# Substitutions in a nanobody against an AlpA family transcriptional regulator

The target is an AlpA family transcriptional regulator from *Simplicispira suum*.

Target sequence: MKSHPPEPPSRPITSFPPGALVRTSDICRDPRRGYAGILPIDRSTWHRWVKSGKAPAGRCLAGTSTRVWEIEVVRSLGTMQ

Starting nanobody, numbered sequentially along the chain: EVQLVESGGGLVQAGGSLRLSCAASGRTSSIYSIGWFRQAPGKERTFVARIIFSIDYTYYADSVKGRFTISRDNAKNTVYLQMNSLKPEDTAIYYCAALVGGSFSDDFDYWGQGTQVTVSS

Modelled complex:
């Protein structure tokens, strides 16, 4: 059985200025890396949100399979009272 | 509490247009997002469109992109779905749903009762 390659390290959260594009590995928490995530959710939750419309589908960077979202949109999904 | 009431559904020929309204009442200031969903007979409810109020950001299911537009009238606590170039496969009960603060759950917090859209060929 062929294993999946390891995910690349996420960028530090302080590297997300206004207008930044972020990937699933930037968005989601990952306790194995000690990474809190832009949102306190794991990848499976993010994928369910995209499927259900609670999060947008994102877009692929031209010529790649890398799916990205705008940082401002991601942060708006985590608004809490 | 928040209450949502959809209106504007009806019977329309393929290629036609309808505008749906989602009127919110109650504690509407707590709503930060409204979305539209639809359910055809015997099918699961599926996502159509959503607007996020704080950043005025809209997004759509692929099946409706370029044909449907979600918008809001903040003064009237109303969100609209303009549906153009309608197809028979758009036939469904259309629901609006609202998110208020405070939850990372998978579900929307409040749902309307729905309005029927029927597109004839």
């Amino acid at each position: 059985m062929k294993s999946h390659p390891p995910e690349p390290p996420s960028r530090p959260i302080t590297s997300f200025p206004p207008g930044a594009l972020v990937r699933t590995s930037d968005i989601c928490r990952d306790p194995r890396r000690g990474y809190a995530g832009i949102l306190p959710i794991d990848r499976s939750t993010w994928h369910r949100w995209v499927k259900s419309g609670k999060a947008p589908a994102g877009r692929c960077l031209a010529g790649t399979s890398t799916r990205v979202w705008e940082i401002e949109v991601v942060r708006s999904l985590g608004t809490m009272q | 509490e928040v209450q949502l009431v959809e209106s504007g559904g009806g019977l329309v020929q393929a290629g036609g247009s309808l505008r749906l309204s989602c009127a919110a009442s109650g504690r509407t200031s707590s709503i930060y997002s409204i979305g539209w969903f639809r359910q055809a007979p015997g099918k699961e409810r599926t996502f159509v469109a959503r607007i996020i109020f704080s950043i005025d950001y809209t997004y759509y299911a692929d099946s409706v992109k370029g044909r449907f537009t979600i918008s809001r009238d903040n003064a009237k606590n109303t969100v609209y779905l303009q549906m153009n170039s309608l197809k028979p496969e758009d036939t469904a009960i259309y629901y609006c749903a609202a998110l208020v603060g405070g939850s990372f759950s998978d579900d929307f917090d409040y749902w309307g009762q729905g309005t029927q859209v029927t597109v004839s060929s």

All structures and binding outcomes here are computed predictions, and none has been measured.

## Step 1: tyrosine 59 to phenylalanine, glycine 102 to threonine

Binder Tyr59, in CDR2, rests on target Gly53, Ala55 and Pro56 and hydrogen-bonds to the backbone of Gly53 and Lys54. Binder Gly102, in CDR3, grazes target Thr79 and Met80.

The variant is predicted to keep its affinity, and the starting design remains the running best. Phe59 retains the packing without the hydrogen bonds, while Thr102 only brushes target Gly78 and Gln81. The ring at 59 probably matters more than its hydroxyl.

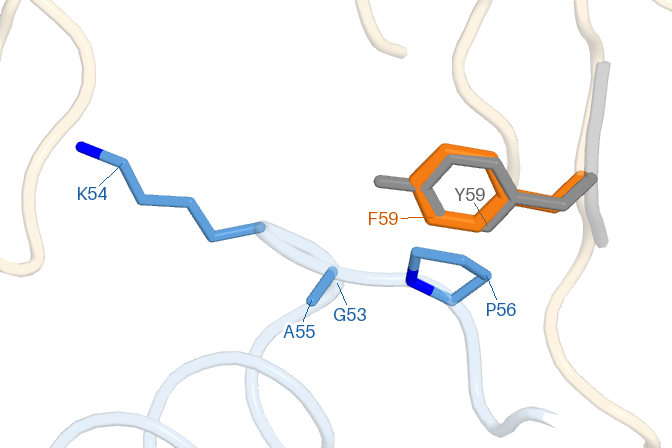
Tyrosine 59 to phenylalanine beside target Gly53 to Pro56, with the old side chain gray, the new one orange and target residues blue. Here and below, any dashes link polar atoms that lie close in one sampled model; a bond that most other predictions lack is treated as absent in the text.

## Step 2: serine 105 to glycine, aspartate 107 to glutamate

In the binder's CDR3, Ser105 hydrogen-bonds through its backbone to target Lys54, which Asp107 touches lightly.

This binder is expected to bind about as avidly as the running best, and is not kept. Gly105 preserves the backbone bond and adds one to target Trp49, while Glu107 stays marginal. A contact made by the backbone plausibly has little need of the serine side chain.

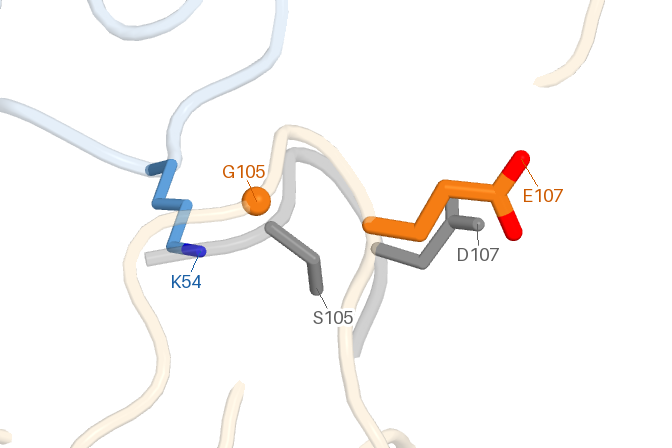
Serine 105 to glycine and aspartate 107 to glutamate, with target Lys54.

## Step 3: isoleucine 52 to valine, tyrosine 57 to phenylalanine

Both binder positions lie in CDR2. Ile52 skims target Ser76 and Leu77, and Tyr57 leans on Val73 in the same helix.

The model suggests that this variant binds far less avidly, so it is dropped. It has no reliable pose to inspect. The substitutions remove just a methylene and a hydroxyl, and the earlier contacts do not explain so large a loss.

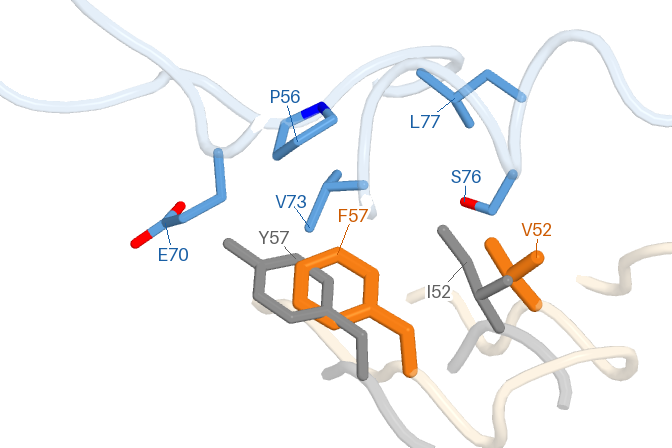
Tyrosine 57 to phenylalanine and isoleucine 52 to valine, with target Pro56, Glu70, Val73, Ser76 and Leu77.

## Step 4: tyrosine 59 to isoleucine, aspartate 106 to tyrosine

Binder Tyr59 lies against the target's Gly53 to Pro56 loop. Binder Asp106, in CDR3, forms a salt bridge with target Arg48 and a hydrogen bond with Trp49.

The variant is predicted to lose much of its affinity and is discarded. Its placement on the target is uncertain. Isoleucine lacks a flat ring and tyrosine cannot form the salt bridge, so either could be responsible.

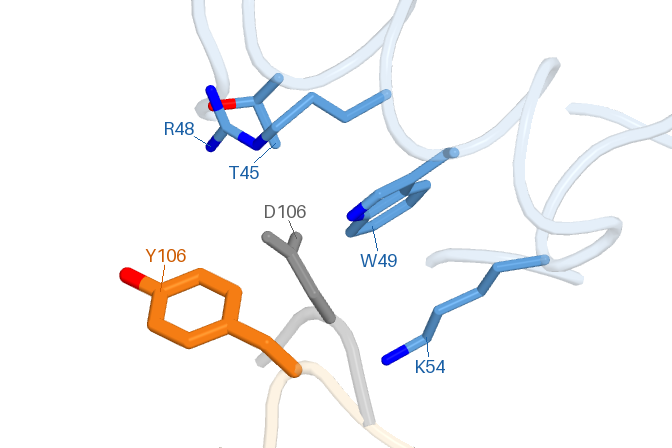
Aspartate 106 to tyrosine near target Arg48 and Trp49, with the variant laid onto the earlier design's pose.

## Step 5: phenylalanine 53 to leucine, phenylalanine 108 to isoleucine

Neither binder Phe53, in CDR2, nor Phe108, in CDR3, touches the target consistently.

This binder is expected to bind as avidly as the running best, which stays in place. The new side chains also lack steady contacts, which probably explains the tolerance. Elsewhere there are small adjustments, such as binder Arg50 moving its hydrogen bond from the backbone of target Lys54 to that of Gly53.

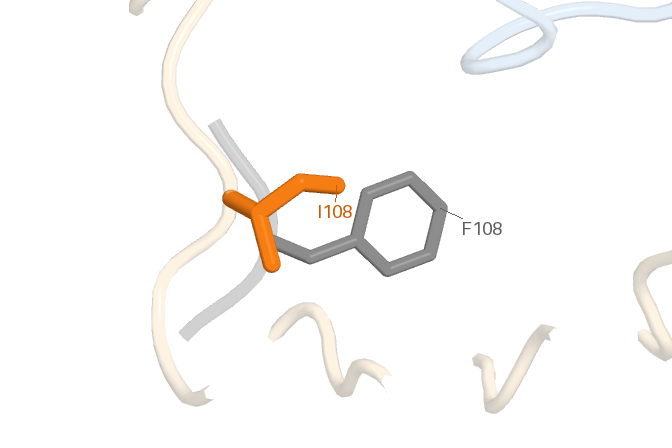
Phenylalanine 108 to isoleucine, with no target residue close enough to be drawn.

## Step 6: leucine 99 to alanine, glycine 102 to proline

In the binder's CDR3, Leu99 sits against target Lys54, and Gly102 skirts target Thr79 and Met80.

In the model, this variant binds far less avidly than the running best and is set aside. No dependable pose emerges. Alanine may leave too little bulk at 99, or proline may restrict a backbone shape that CDR3 needs.

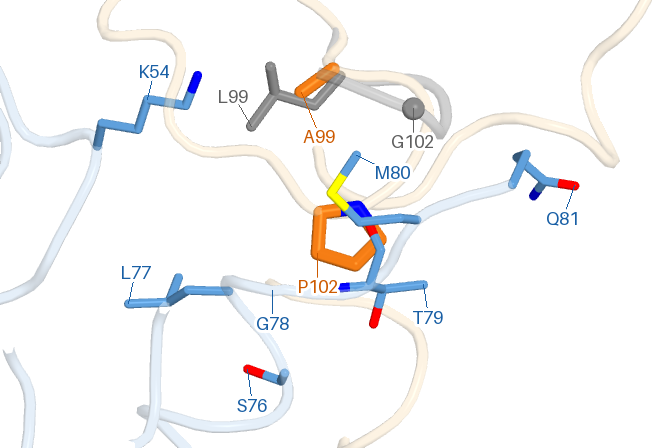
Glycine 102 to proline and leucine 99 to alanine, laid onto the earlier design's pose, with target Lys54 and Ser76 to Gln81.

## Step 7: tyrosine 57 to aspartate, tyrosine 59 to tryptophan

Binder Tyr57 contacts target Val73, while Tyr59 covers target Gly53, Ala55 and Pro56.

The variant is predicted to lose affinity and is not kept. The model cannot place it with confidence. Aspartate would put a charge beside a nonpolar valine, and tryptophan may be too large for the spot that tyrosine fills.

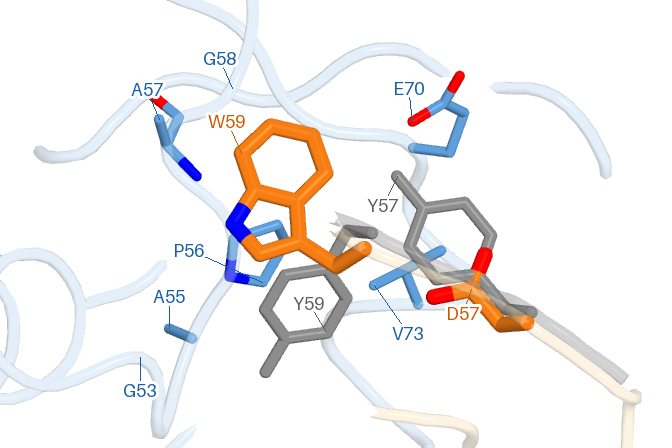
Tyrosine 59 to tryptophan and tyrosine 57 to aspartate, laid onto the earlier design's pose, with target Gly53, Ala55, Pro56 and Val73.

## Step 8: glycine 101 to aspartate, aspartate 107 to arginine

In the binder's CDR3, Gly101 has no regular target contact, and Asp107 lies at the edge of target Lys54.

This binder is expected to bind far less avidly than the running best and is dropped. Its pose is unresolved. Arg107 might repel the target lysine, whereas the negative glutamate was tolerated in step 2. Replacing the flexible glycine could also disturb the loop.

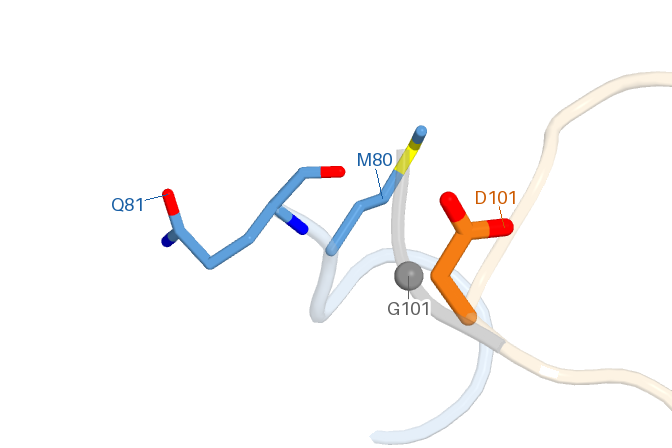
Glycine 101 to aspartate, with target Met80 and Gln81.

## Step 9: tyrosine 32 to serine, phenylalanine 104 to tyrosine

Binder Tyr32, in CDR1, brushes target Ser76, Leu77 and Thr79. Binder Phe104, in CDR3, nestles against target Pro40, Trp49, Gly78 and Met80.

The model indicates that this variant binds far more avidly, and it becomes the running best with both substitutions. Ser32 makes no steady contact. Tyr104 keeps target Pro40, Trp49 and Gly78, trades Met80 for Ile41, and hydrogen-bonds to the Gly78 backbone. A ring that fills a nonpolar site while offering a hydroxyl to the backbone is a plausible source of the gain, though Ser32 may contribute.

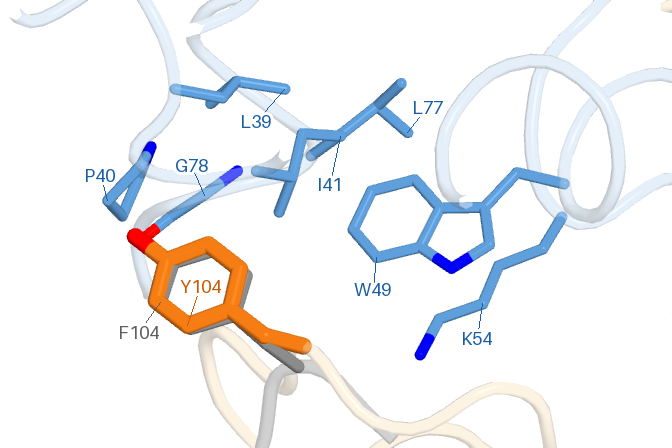
Phenylalanine 104 to tyrosine among target Pro40, Ile41, Trp49 and Gly78.

## Step 10: tyrosine 57 to leucine, aspartate 106 to alanine

Binder Tyr57 now rests on target Pro56 as well as Val73. Binder Asp106 still pairs with target Arg48 and Trp49.

The variant is predicted to lose much of its affinity and is discarded. It yields no trustworthy pose. Alanine can make neither of the aspartate's polar interactions, and leucine may fit less well than the tyrosine ring.

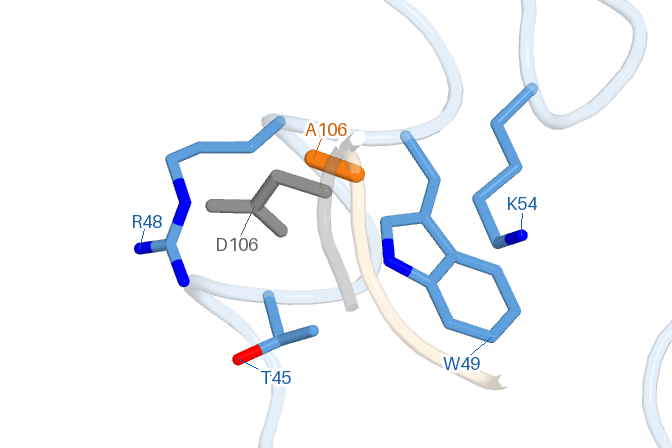
Aspartate 106 to alanine, with target Thr45, Arg48, Trp49 and Lys54.

## Step 11: serine 54 to arginine, leucine 99 to valine

Binder Ser54, in CDR2, just reaches target Ser76. Binder Leu99 presses on target Lys54.

This binder is expected to bind more avidly than the running best and replaces it, carrying both substitutions forward. Arg54 extends to target Arg75, Ser76 and Gln81, but only glancingly, and Val99 draws back from target Lys54. The arginine's reach may help, but these light contacts do not clearly explain the gain.

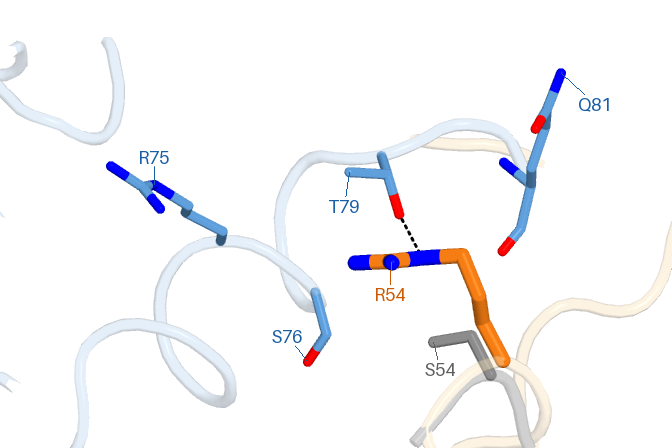
Serine 54 to arginine, with target Arg75, Ser76, Thr79 and Gln81.

## Step 12: arginine 54 to asparagine, tyrosine 104 to valine

Binder Arg54 skims target Arg75, Ser76 and Gln81. Binder Tyr104 lies among target Pro40, Ile41, Trp49 and Gly78, bonding to the Gly78 backbone.

In the model, this variant binds far less avidly and is not kept. Val104 retains only target Pro40 and Trp49 and has no hydrogen bond, while Asn54 grazes only Ser76. Valine is probably too short to fill the site, although the loss of arginine may add to the cost.

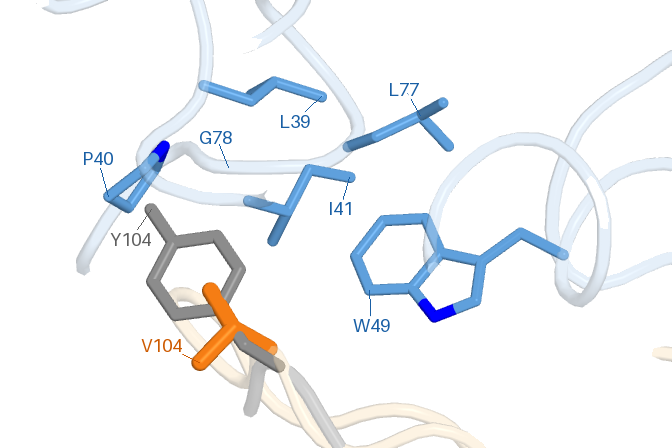
Tyrosine 104 to valine among target Pro40, Ile41, Trp49 and Gly78.

## Step 13: arginine 50 to serine, tyrosine 59 to glutamine

In the binder's CDR2, Arg50 hydrogen-bonds to the backbone of target Lys54. Tyr59 bonds to the target Gly53 backbone and covers Gly53, Ala55 and Pro56.

The variant is predicted to lose much of its affinity and is dropped. Ser50 has no steady contact. Gln59 keeps target Pro56 and bonds to the Ala57 backbone, and binder Asp106 loses its bond to target Trp49. New contacts with target Gln81 apparently cannot offset the reduced hold on the Gly53 to Pro56 loop.

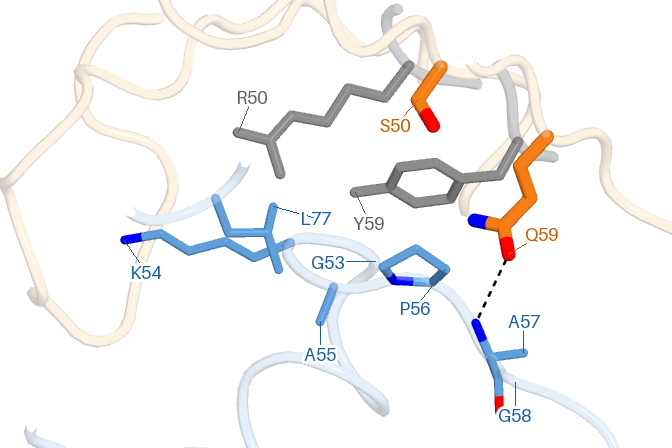
Tyrosine 59 to glutamine and arginine 50 to serine, with target Gly53 to Gly58 and Leu77.

## Step 14: isoleucine 55 to phenylalanine, glycine 102 to methionine

Binder Ile55, in CDR2, fits against target Val73 and Ser76. Binder Gly102 passes lightly by target Gly78, Thr79 and Met80.

This binder is expected to bind far less avidly than the running best and is set aside. Met102 gains packing with target Gly78 and Met80, but Phe55 only brushes Glu72, and binder Tyr57 leaves target Pro56. The ring may be too bulky to sit on the helix as isoleucine does, though methionine could share the blame.

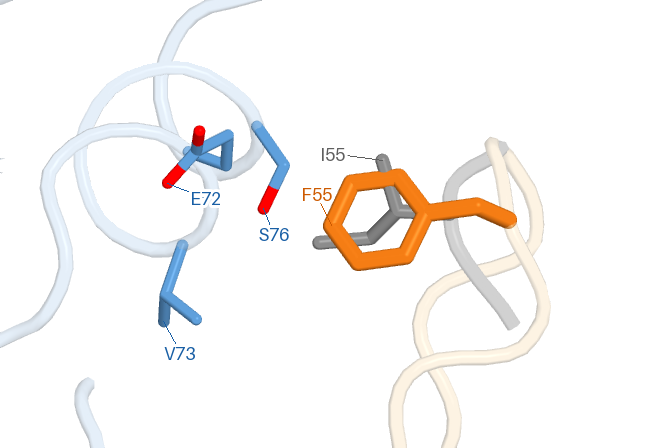
Isoleucine 55 to phenylalanine, with target Glu72, Val73 and Ser76.

## Step 15: arginine 54 to asparagine, aspartate 106 to glutamine

Binder Arg54 lightly meets target Arg75, Ser76 and Gln81, and Asp106 engages target Arg48 and Trp49.

The model suggests that this variant binds far less avidly, so it is discarded. Asn54 grazes target Ser76 and Thr79. Gln106 gives up the salt bridge, lies against target Trp49, Lys54 and Leu77, and bonds to the Leu77 backbone. Binder Asp107 gains a salt bridge with target Lys54. The charge at 106 seems hard to replace, although it is never removed without a second substitution.

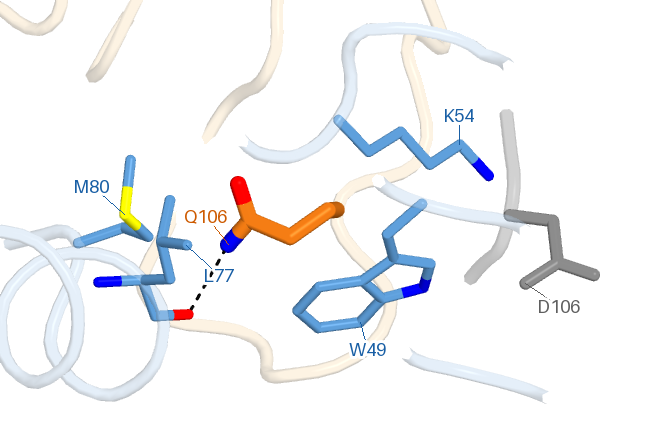
Aspartate 106 to glutamine near target Trp49, Lys54, Leu77 and Met80, with the old binder laid onto the new pose.

## Step 16: isoleucine 55 to valine, glycine 101 to tryptophan

Binder Ile55 spans target Val73 and Ser76, while Gly101 makes faint contact with target Thr79 and Met80.

The variant is predicted to lose affinity and is not kept. Val55 holds target Ser76 but no longer reaches Val73, and Trp101 settles on Met80. Taken with step 14, this hints that position 55 needs a closely matched size, though tryptophan may also strain CDR3.

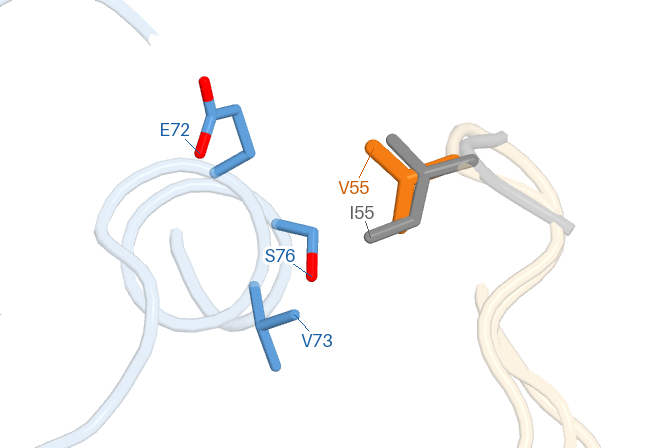
Isoleucine 55 to valine, with target Glu72, Val73 and Ser76.

## Step 17: arginine 54 to serine, tyrosine 104 to phenylalanine

Both substitutions restore starting residues. Binder Arg54 borders target Arg75, Ser76 and Gln81, and Tyr104 combines ring packing with its bond to target Gly78.

This binder is expected to bind less avidly than the running best and is dropped. Ser54 touches only target Ser76. Phe104 keeps target Pro40, Trp49 and Gly78 but loses Ile41 and the hydrogen bond. The loss is milder than in step 12, consistent with ring and hydroxyl both helping, though position 54 also differs.

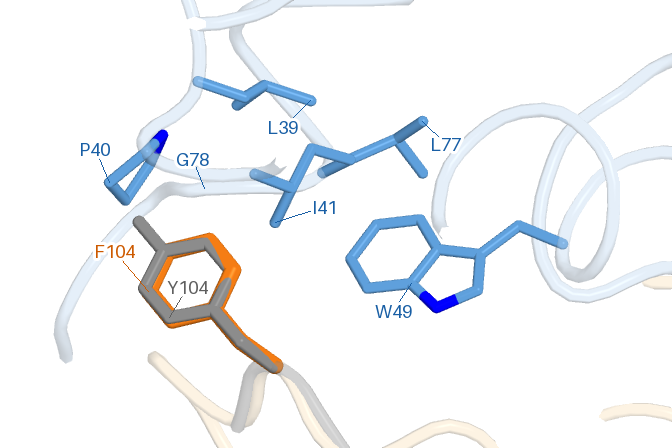
Tyrosine 104 to phenylalanine among target Pro40, Ile41, Trp49 and Gly78.

## Step 18: arginine 54 to lysine, tyrosine 59 to glutamine

Binder Arg54 has its light contacts with target Arg75, Ser76 and Gln81, and Tyr59 lies over target Gly53, Ala55 and Pro56.

In the model, this variant binds far less avidly and is set aside. It has no convincing pose. Lysine preserves the charge at 54, and Gln59 also featured in the large loss at step 13, so the missing ring is the likelier cause.

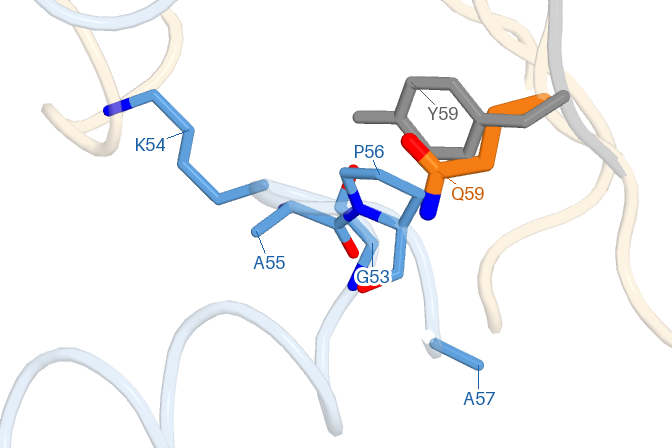
Tyrosine 59 to glutamine beside target Gly53 to Ala57, with the variant laid onto the earlier design's pose.

## The final design and what the target favors

The overall best is the step 11 design, carrying tyrosine 32 to serine, serine 54 to arginine, leucine 99 to valine and phenylalanine 104 to tyrosine. It is predicted to bind far more avidly than the starting nanobody, with moderate confidence in the modelled interface.

Final sequence: EVQLVESGGGLVQAGGSLRLSCAASGRTSSISSIGWFRQAPGKERTFVARIIFRIDYTYYADSVKGRFTISRDNAKNTVYLQMNSLKPEDTAIYYCAAVVGGSYSDDFDYWGQGTQVTVSS

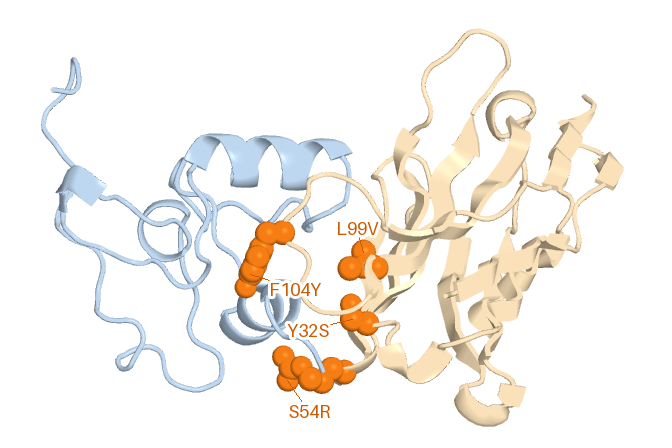
The whole final complex, with the target pale blue, the binder pale orange and the side chains that differ from the start as orange spheres.

Because substitutions come in pairs, each single-residue preference is an inference. In the binder's CDR3, the predictions favor tyrosine at 104, with its ring against target Pro40, Ile41 and Trp49 and its hydroxyl bonding to the Gly78 backbone. They favor aspartate at 106 for target Arg48 and Trp49. Binder position 105 meets target Lys54 through its backbone and accepts serine or glycine.

In CDR2, the predictions favor tyrosine or phenylalanine at 59 and arginine at 50 against the target's Gly53 to Pro56 loop, supported by binder framework Phe47. Isoleucine at 55 and tyrosine at 57 suit the surface around target Val73. Arginine at binder position 54 may help, for reasons that remain unclear.

The predictions disfavor variants that remove the ring at binder position 59 or 104, neutralize 106, resize 55 or replace Tyr57. Proline at 102, a positive charge at 107 and replacements of Gly101 also warrant caution. Added contacts near target Met80 and Gln81 do not appear to compensate for losing the central ones.